# Shaping a nanobody against a PemK/MazF toxin

The target is a type II toxin-antitoxin system PemK/MazF family toxin from Frankia sp. CiP3, and the starting binder is a 117-residue nanobody.

Target: MTPGEVLLVDLEPVTGNEQGGLRPAVVISNTGYDQLVAGRLLVVCPITSRDRELAHHVPVTRAPTHRLNRPSWVMCEQPRTISSRRVNRSLGTLTPADVDRVATVVHRLLHRG

Starting nanobody: QVQLVESGGGLVQSGDSLRLSCTASGRTFSILLTGWYRQAPGKRRELVADITDDDNTNYADSVKGRFTISRDNTKDTVYLQMNSLKPEDTAVYYCNARLWGSRVQYWGKGTQVTVSS

Folding the sequences together gives this model.
């Protein structure tokens, strides 16, 4: 699994504002981590089909490299570590520009002001 | 909030073909994944094939090359074309639907497929 790969995943029931259920998600963990855990774990951000007009929800650019057929936004504030057993299938890869935007927003959320 | 109705099952001979249909009603806009499962007597229900709302397909190894899943976007219907049927394909075939953001699965009542030697 590489950063920017879009996966159809089954997220467990959650509490609060966490996203659950069957949905697309984008991989944000790097290949070094994937090799370290022998492909058993990955870190993903869930994708929503609702535009909430939030700066930390990155819109997905339509491209032939992925199979998202609805307007989509990456929820960068909700990174989740999941077992690779939750992955149903790959839906392709985000554009390099969108991968960079997602990475930038995730990094901003992890750093002090 | 989704109802699924299967049709197309029956009794056929080895080597024959059948086409199963699954028609959805209700909140069909939210369906993300539709699939076919089967259960033979004394066995666990197993995935046969499924298809996403963007026509991404997946198949069990035992049916690859013989079965084809497809969608008709205008009719909320998913088809399973079953070619080169074998006695081991004998089972009740169930339609399943899963919605975006939900862990709830919707099931049809099933349709019997019987393949005689």
């Amino acid at each position: 699994m590489t950063p920017g790969e879009v996966l159809l995943v089954d997220l467990e029931p959650v509490t609060g504002n966490e996203q659950g259920g069957l949905r697309p998600a984008v991989v944000i963990s790097n290949t070094g981590y994937d090799q370290l855990v022998a492909g058993r774990l990955l870190v993903v951000c869930p994708i929503t089909s609702r535009d909430r007009e939030l700066a930390h929800h990155v819109p997905v650019t339509r491209a032939p490299t992925h199979r998202l057929n609805r307007p989509s936004w990456v929820m960068c504030e909700q990174p989740r570590t999941i077992s690779s057993r939750r992955v149903n299938r790959s839906l392709g890869t985000l554009t390099p520009a969108d991968v960079d935007r997602v990475a930038t927003v995730v990094h901003r959320l992890l750093h002090r002001g | 909030q989704v109802q699924l109705v299967e049709s197309g099952g029956g009794l056929v001979q080895s080597g024959d073909s059948l086409r199963l249909s699954c028609t959805a009603s209700g909140r069909t806009f939210s369906i993300l994944l539709t699939g076919w499962y089967r259960q033979a007597p004394g066995k666990r229900r197993e995935l046969v094939a499924d298809i996403t709302d963007d026509d991404n397909t997946n198949y069990a190894d035992s049916v690859k090359g013989r079965f084809t899943i497809s969608r008709d976007n205008t009719k909320d219907t998913v088809y399973l074309q079953m070619n080169s049927l074998k006695p081991e394909d004998t089972a009740v075939y169930y339609c399943n639907a899963r919605l975006w953001g939900s862990r709830v699965q919707y099931w049809g009542k099933g349709t019997q497929v019987t393949v005689s030697s």

Residues are numbered sequentially along each chain, not by an antibody scheme. All structures here are computed, and each mutation's effect is inferred from a model's assessment of the interface rather than measured.

The nanobody uses all three binding loops. In CDR1, Leu32 and Leu33 rest against the target's Leu22. In CDR2, Asp50 and Asp53 form salt bridges with the target's Arg89 and Arg70. In CDR3, Arg98 pairs with the target's Asp10, while Trp100 lies across target residues Arg23, Pro24, Ile47, Thr48, Ser49 and Arg70.

Each step mutates the reference, the best design so far, which is initially this one.

## The rim of the interface

Step 1, N56L/R103F, is predicted to be affinity-neutral. In CDR2, Leu56 stays against the target's Arg67 and Arg89 but lacks the asparagine's hydrogen bonds to Arg89. In CDR3, Phe103 keeps the contact with target Glu12 and adds Gly20 and Gly21. Loss and gain may cancel, and neither mutation is kept.

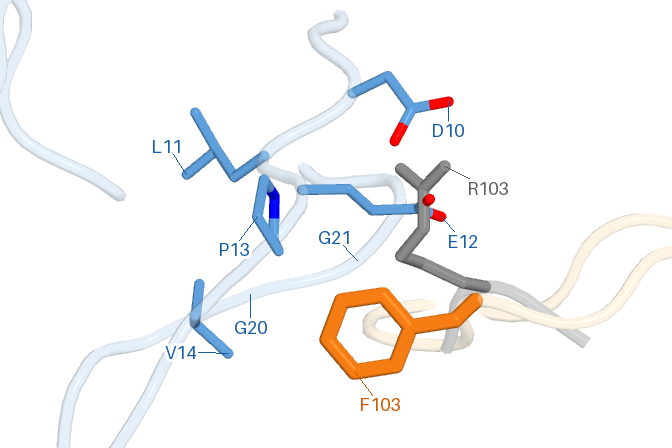
R103F near target Glu12, Gly20 and Gly21, with the old side chain gray, the new one orange and target residues blue. In every panel, a dashed line is a polar contact in that particular model; the description keeps to bonds found in a majority of the models.

In step 2, with F29Y/N58Q, the modelled association seems to improve. Tyr29 keeps the backbone hydrogen bond that Phe29 made to target Arg70. Gln58, one carbon longer than asparagine, settles against target Arg89, which Asn58 only grazed. That reach may help, although the mutations are not tested apart. Both enter the reference.

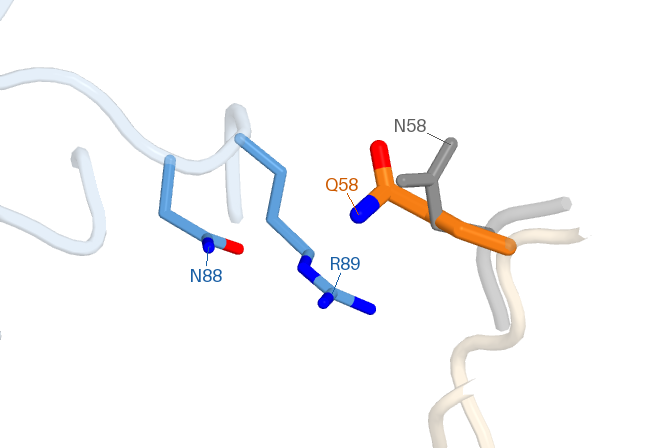
N58Q beside target Asn88 and Arg89.

## Around the target's Leu22 and Pro24

Step 3's R98K/S102T variant is expected to bind more weakly than the reference. Lys98 still touches target Leu22 but loses the salt bridge to Asp10, perhaps because lysine is shorter and lacks arginine's forked tip. Thr102 makes a backbone hydrogen bond with Leu22, while the binder's Trp100 loses contact with target Ile47. The pair is dropped.

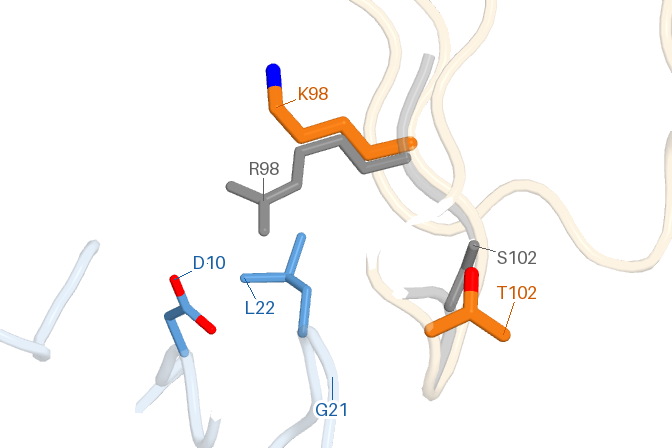
R98K/S102T with target Asp10, Gly21 and Leu22.

Adding L33Q/R98L in step 4 should make predicted binding much weaker. The model finds no dependable placement, so new contacts cannot be read. Glutamine puts a polar group where Leu33 met target Leu22, and Leu98 has no charge to offer target Asp10. Either could be responsible, and the reference stands.

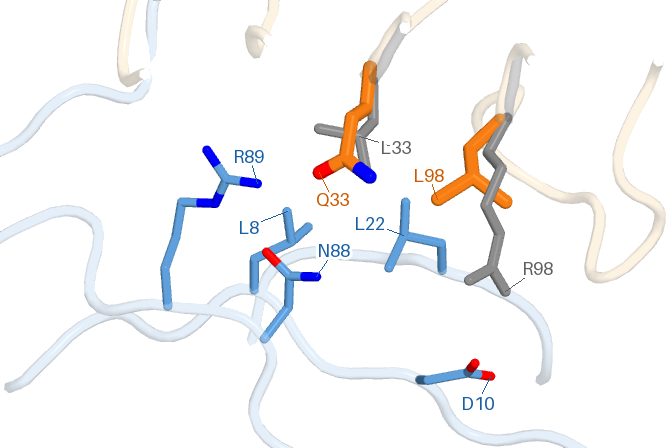
L33Q/R98L laid onto the earlier pose, near target Leu8, Asp10 and Leu22.

Step 5 sets I31Q/W100E against the reference: far weaker, by prediction. The docking is again uncertain. Ile31 only skims target Arg70 in the reference, but Trp100 covers a broad patch and hydrogen-bonds to the backbone of target Ile47. A small, charged glutamate is probably a poor substitute for that ring. Both are discarded.

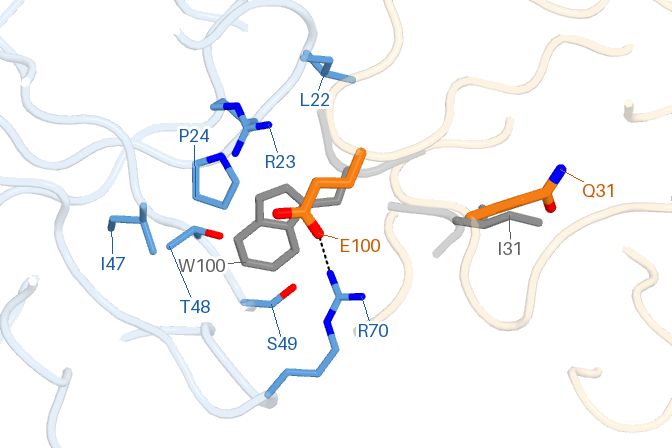
W100E/I31Q with target Pro24, Ile47 and Arg70.

Step 6, L32R/T52F, is computed to be strongly affinity-reducing and is set aside. Leu32 sat against the target's Leu8 and Leu22, and Thr52 against its Arg89. A charge among those leucines is plausibly costly, but without a reliable structure the two effects cannot be separated.

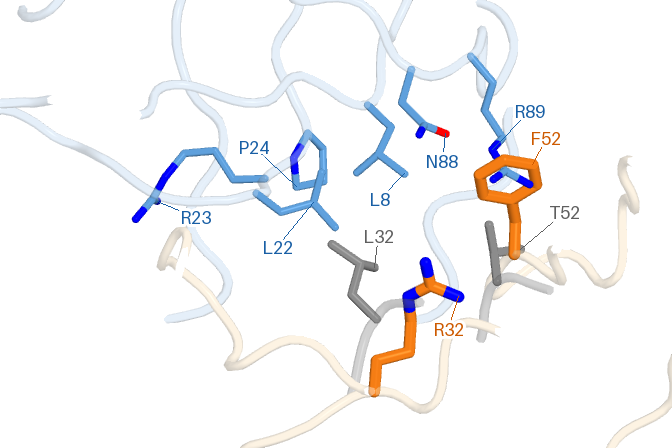
L32R/T52F laid onto the earlier pose, near target Leu8, Leu22 and Arg89.

## Between the target's Arg67 and Arg70

In step 7, with D54W/W100V, the predicted association deteriorates. Trp54 gives up the aspartate's salt bridge to target Arg67 and spreads toward Leu8, Pro24, Leu68 and Leu91. Val100 merely brushes target Leu22 and Arg23, and the binder's Tyr29 and Asp53 lose backbone hydrogen bonds. The new ring apparently does not make up for these losses, so the reference stays.

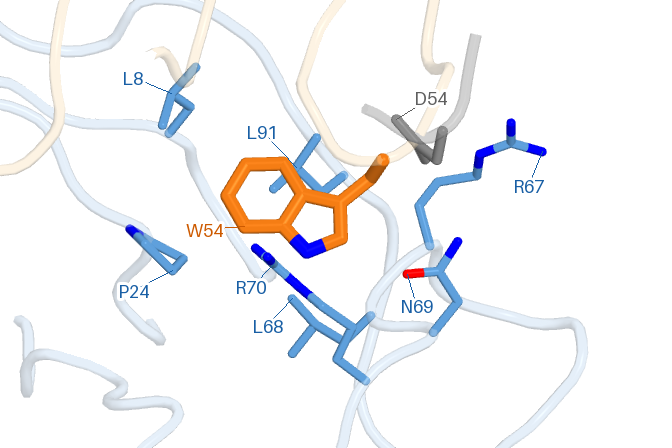
D54W among target Leu8, Pro24, Arg67, Leu68 and Leu91.

Step 8's L33W/D53N variant will presumably bind far more weakly in the model, and is not kept. No trustworthy complex emerges. Tryptophan may be too bulky for Leu33's place beside target Leu22, and neutral Asn53 cannot retain the salt bridge to target Arg70.

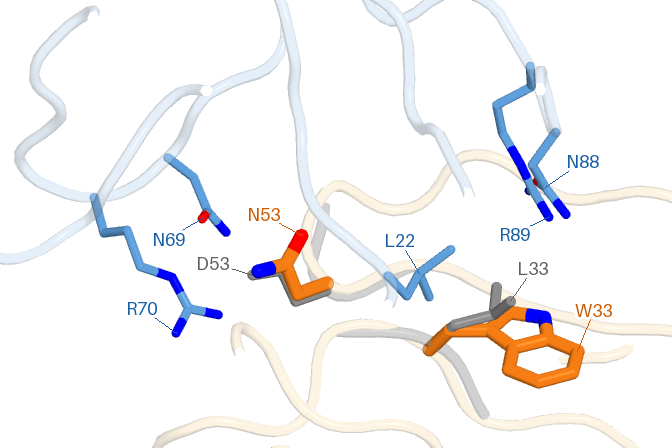
L33W/D53N laid onto the earlier pose, near target Leu22, Asn69 and Arg70.

Adding L32I/D54N in step 9 should make computed binding tighter. Ile32 stays hydrophobic, keeping target Leu8 and exchanging Leu22 for Pro24. Asn54 loses the salt bridge to target Arg67 but gains a hydrogen bond to its backbone, which an amide can donate and a carboxylate cannot. Either change may supply the gain, and both join the reference.

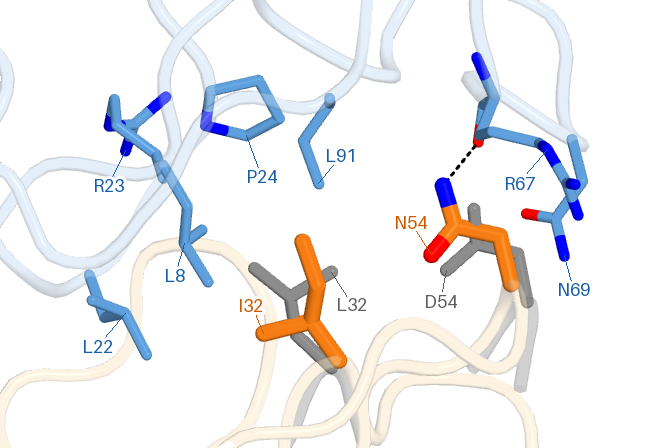
L32I/D54N with target Leu8, Leu22, Pro24 and Arg67.

## The CDR3 side chains

Step 10 sets S30Y/W100T against the reference: much weaker, as modelled. Tyr30, like the serine, hardly reaches target Arg70. Thr100 loses the tryptophan's broad coverage and its hydrogen bond to target Ile47, and the binder's Arg103 slips off target Glu12. As with valine, a small side chain seems unable to fill this site. Neither mutation is retained.

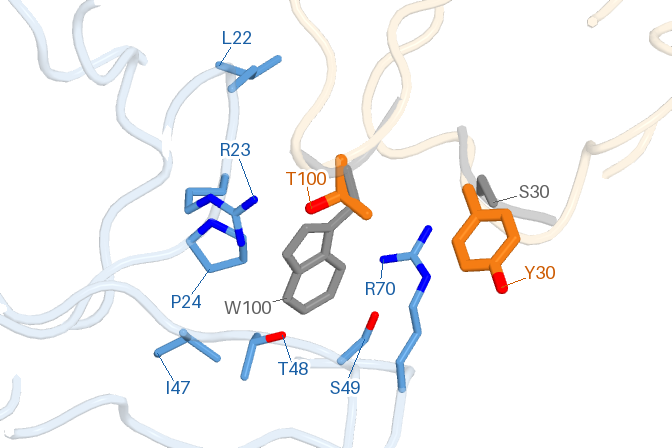
W100T/S30Y with target Pro24, Ile47 and Arg70.

Step 11, R98H/R103M, is predicted to be sharply affinity-reducing and is rejected. His98 keeps target Leu22 but loses the salt bridge to Asp10. Met103 loses the one to target Glu12, lying instead against Pro13, Gly20 and Gly21. Since an uncharged residue at 103 was tolerated in step 1, position 98 is the likelier cause.

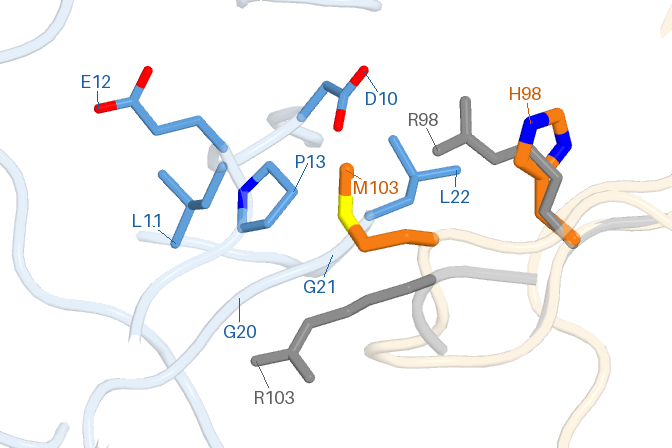
R103M/R98H near target Asp10, Glu12, Pro13 and Leu22.

## From the target's Arg89 to Leu8 and Leu91

In step 12, with D50Y/W100V, the modelled association deteriorates badly, leaving no credible docking. Tyr50 removes the charge paired with target Arg89, and Val100 again removes the large ring. Both losses may count, and the reference is unchanged.

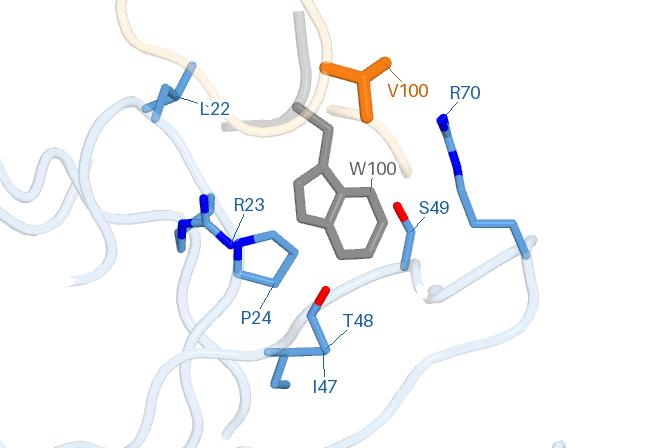
W100V laid onto the earlier pose, near target Arg23, Pro24 and Ile47.

Step 13's D50E/I51F variant is expected to bind far more weakly than the reference. Glu50 preserves the charge that met target Arg89 but lengthens it, while Phe51 enlarges a residue with almost no target contact. Salt-bridge geometry or the loop's own shape could suffer, but the placement is too uncertain to tell. Both are dropped.

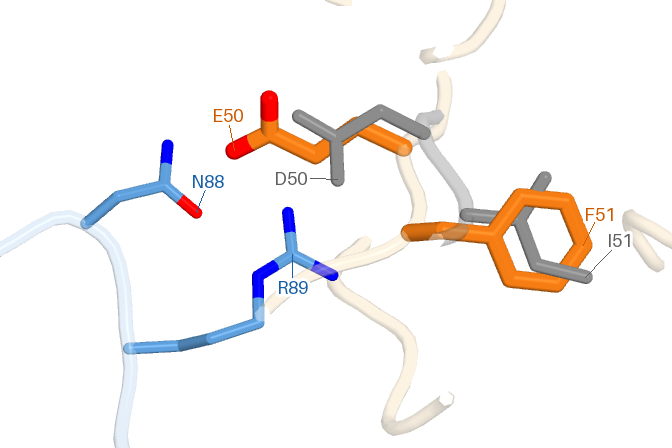
D50E/I51F laid onto the earlier pose, beside target Asn88 and Arg89.

Adding N54Y/R98N in step 14 should weaken predicted binding greatly. Tyr54 replaces the amide bonded to target Arg67's backbone, and Asn98 cannot form a salt bridge with target Asp10. The model offers no firm arrangement to distinguish them, and neither is kept.

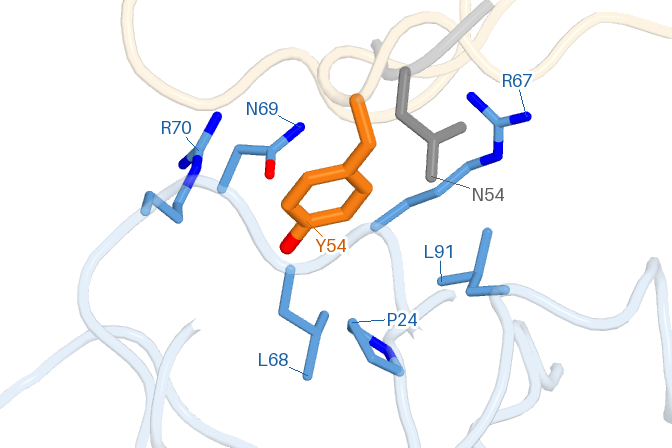
N54Y near target Arg67, Leu68 and Leu91.

Step 15 sets T52V/N56Y against the reference: weaker, by computation. Val52 adds target Leu91 to its Arg89 contact. Tyr56 reaches target Arg67, Ser90 and Leu91, exchanging a side-chain hydrogen bond to Arg89 for one to Leu91's backbone. The binder's Asp53 and Asn54 each lose a hydrogen bond, suggesting a displaced loop. The reference stands.

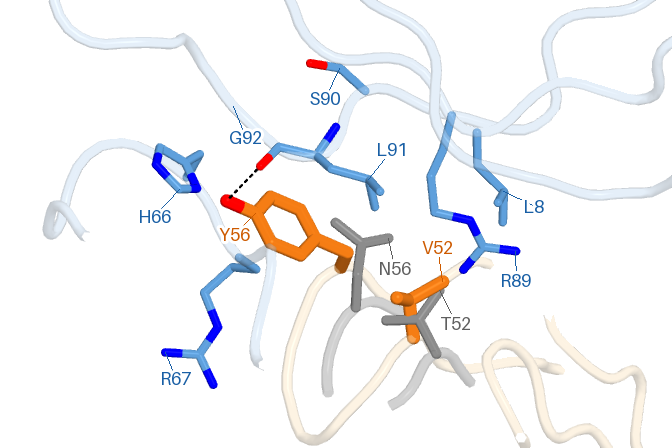
N56Y/T52V with target Arg67, Arg89, Ser90 and Leu91.

Step 16, I32Y/R98K, is modelled as heavily affinity-reducing, with no reliable placement, and is discarded. Lys98 already lost target Asp10 in step 3. The steeper fall here hints that tyrosine also crowds Ile32's spot by target Leu8 and Pro24.

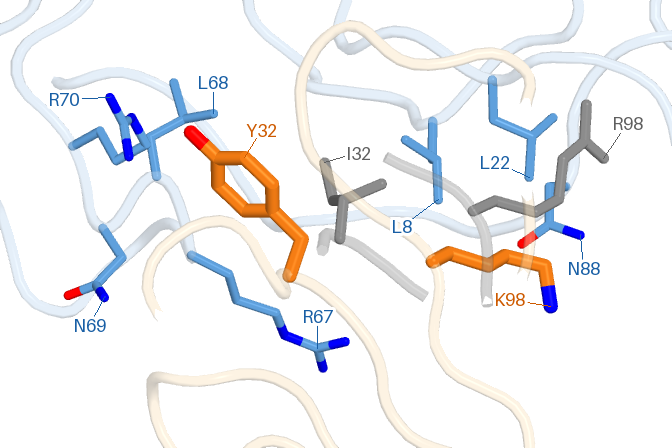
I32Y/R98K with target Leu8, Leu22 and Arg70.

In step 17, with T52F/T57P, the predicted association improves. Phe52 leaves target Arg89 for Leu8, Arg67 and Leu91, a largely greasy surface suited to a ring. Pro57 remains peripheral but may stiffen the loop. The binder's Asp55 gains a salt bridge to target Arg67 and Asn56 a hydrogen bond to target Ser90's backbone, while Asp53 and Asn54 each lose a hydrogen bond. Both mutations enter the reference. Phe52 is acceptable in this setting, which casts more suspicion on Arg32 in step 6.

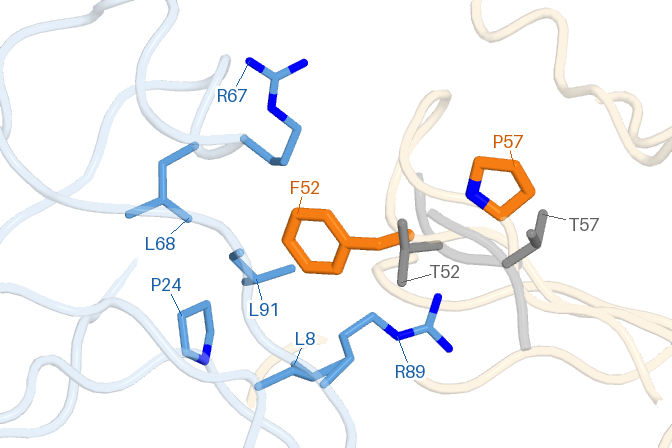
T52F/T57P with target Leu8, Arg67, Arg89 and Leu91.

## Beside the target's Glu12

Step 18's S102H/R103K variant is predicted to bind on par with the reference. His102 keeps the backbone hydrogen bond to target Leu22, which needs no particular side chain, and Lys103 stays against target Glu12. Neither is adopted.

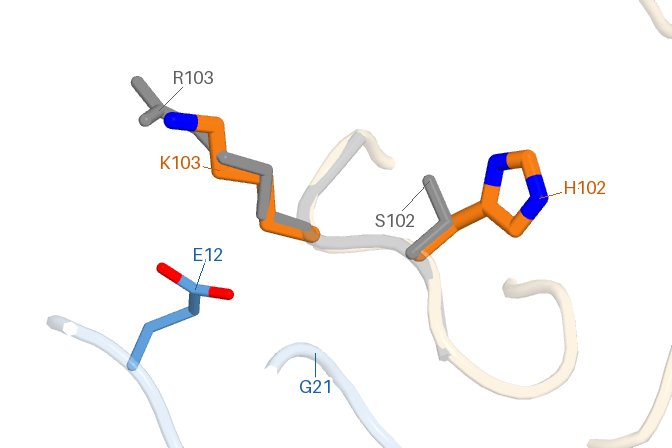
R103K/S102H beside target Glu12 and Gly21.

## What the target wants

The best design is the one from step 17, carrying F29Y/L32I/T52F/D54N/T57P/N58Q. It is predicted to bind far better than the start, with moderate confidence in its interface.

Final nanobody: QVQLVESGGGLVQSGDSLRLSCTASGRTYSIILTGWYRQAPGKRRELVADIFDNDNPQYADSVKGRFTISRDNTKDTVYLQMNSLKPEDTAVYYCNARLWGSRVQYWGKGTQVTVSS

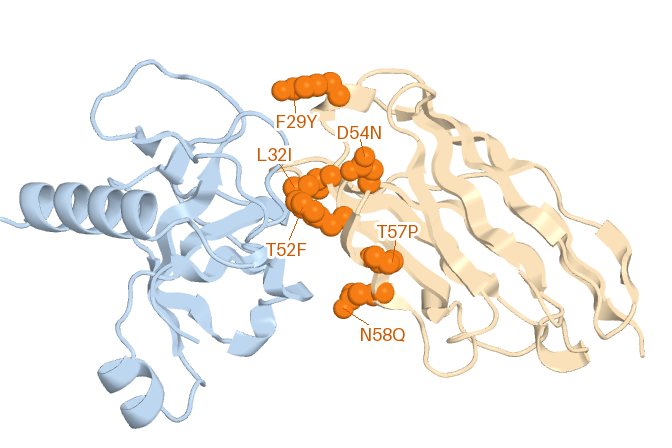
The final complex, with the target pale blue, the binder pale orange and side chains that differ from the start as orange spheres.

Mutations always came in pairs, so individual preferences are inferences. The predictions most consistently favor two CDR3 anchors: Arg98, paired with target Asp10, and Trp100, covering the patch around target Pro24 and Ile47. Every variant replacing either fares worse, even with lysine at 98.

For the target's Leu8, Leu22, Pro24 and Leu91, the models favor medium aliphatic side chains at binder positions 32 and 33 and a phenylalanine at 52, here accompanied by Pro57. For its Arg89, Arg70 and Arg67, they favor aspartates at binder positions 50, 53 and 55, with amides at 54, 56 and 58. Binder positions 102 and 103 appear more forgiving.

The predictions argue against charged, polar or aromatic replacements at binder positions 32 and 33, large rings at 54 and 56, and disturbing Asp50 or Asp53, even where a bigger side chain touches more of the target.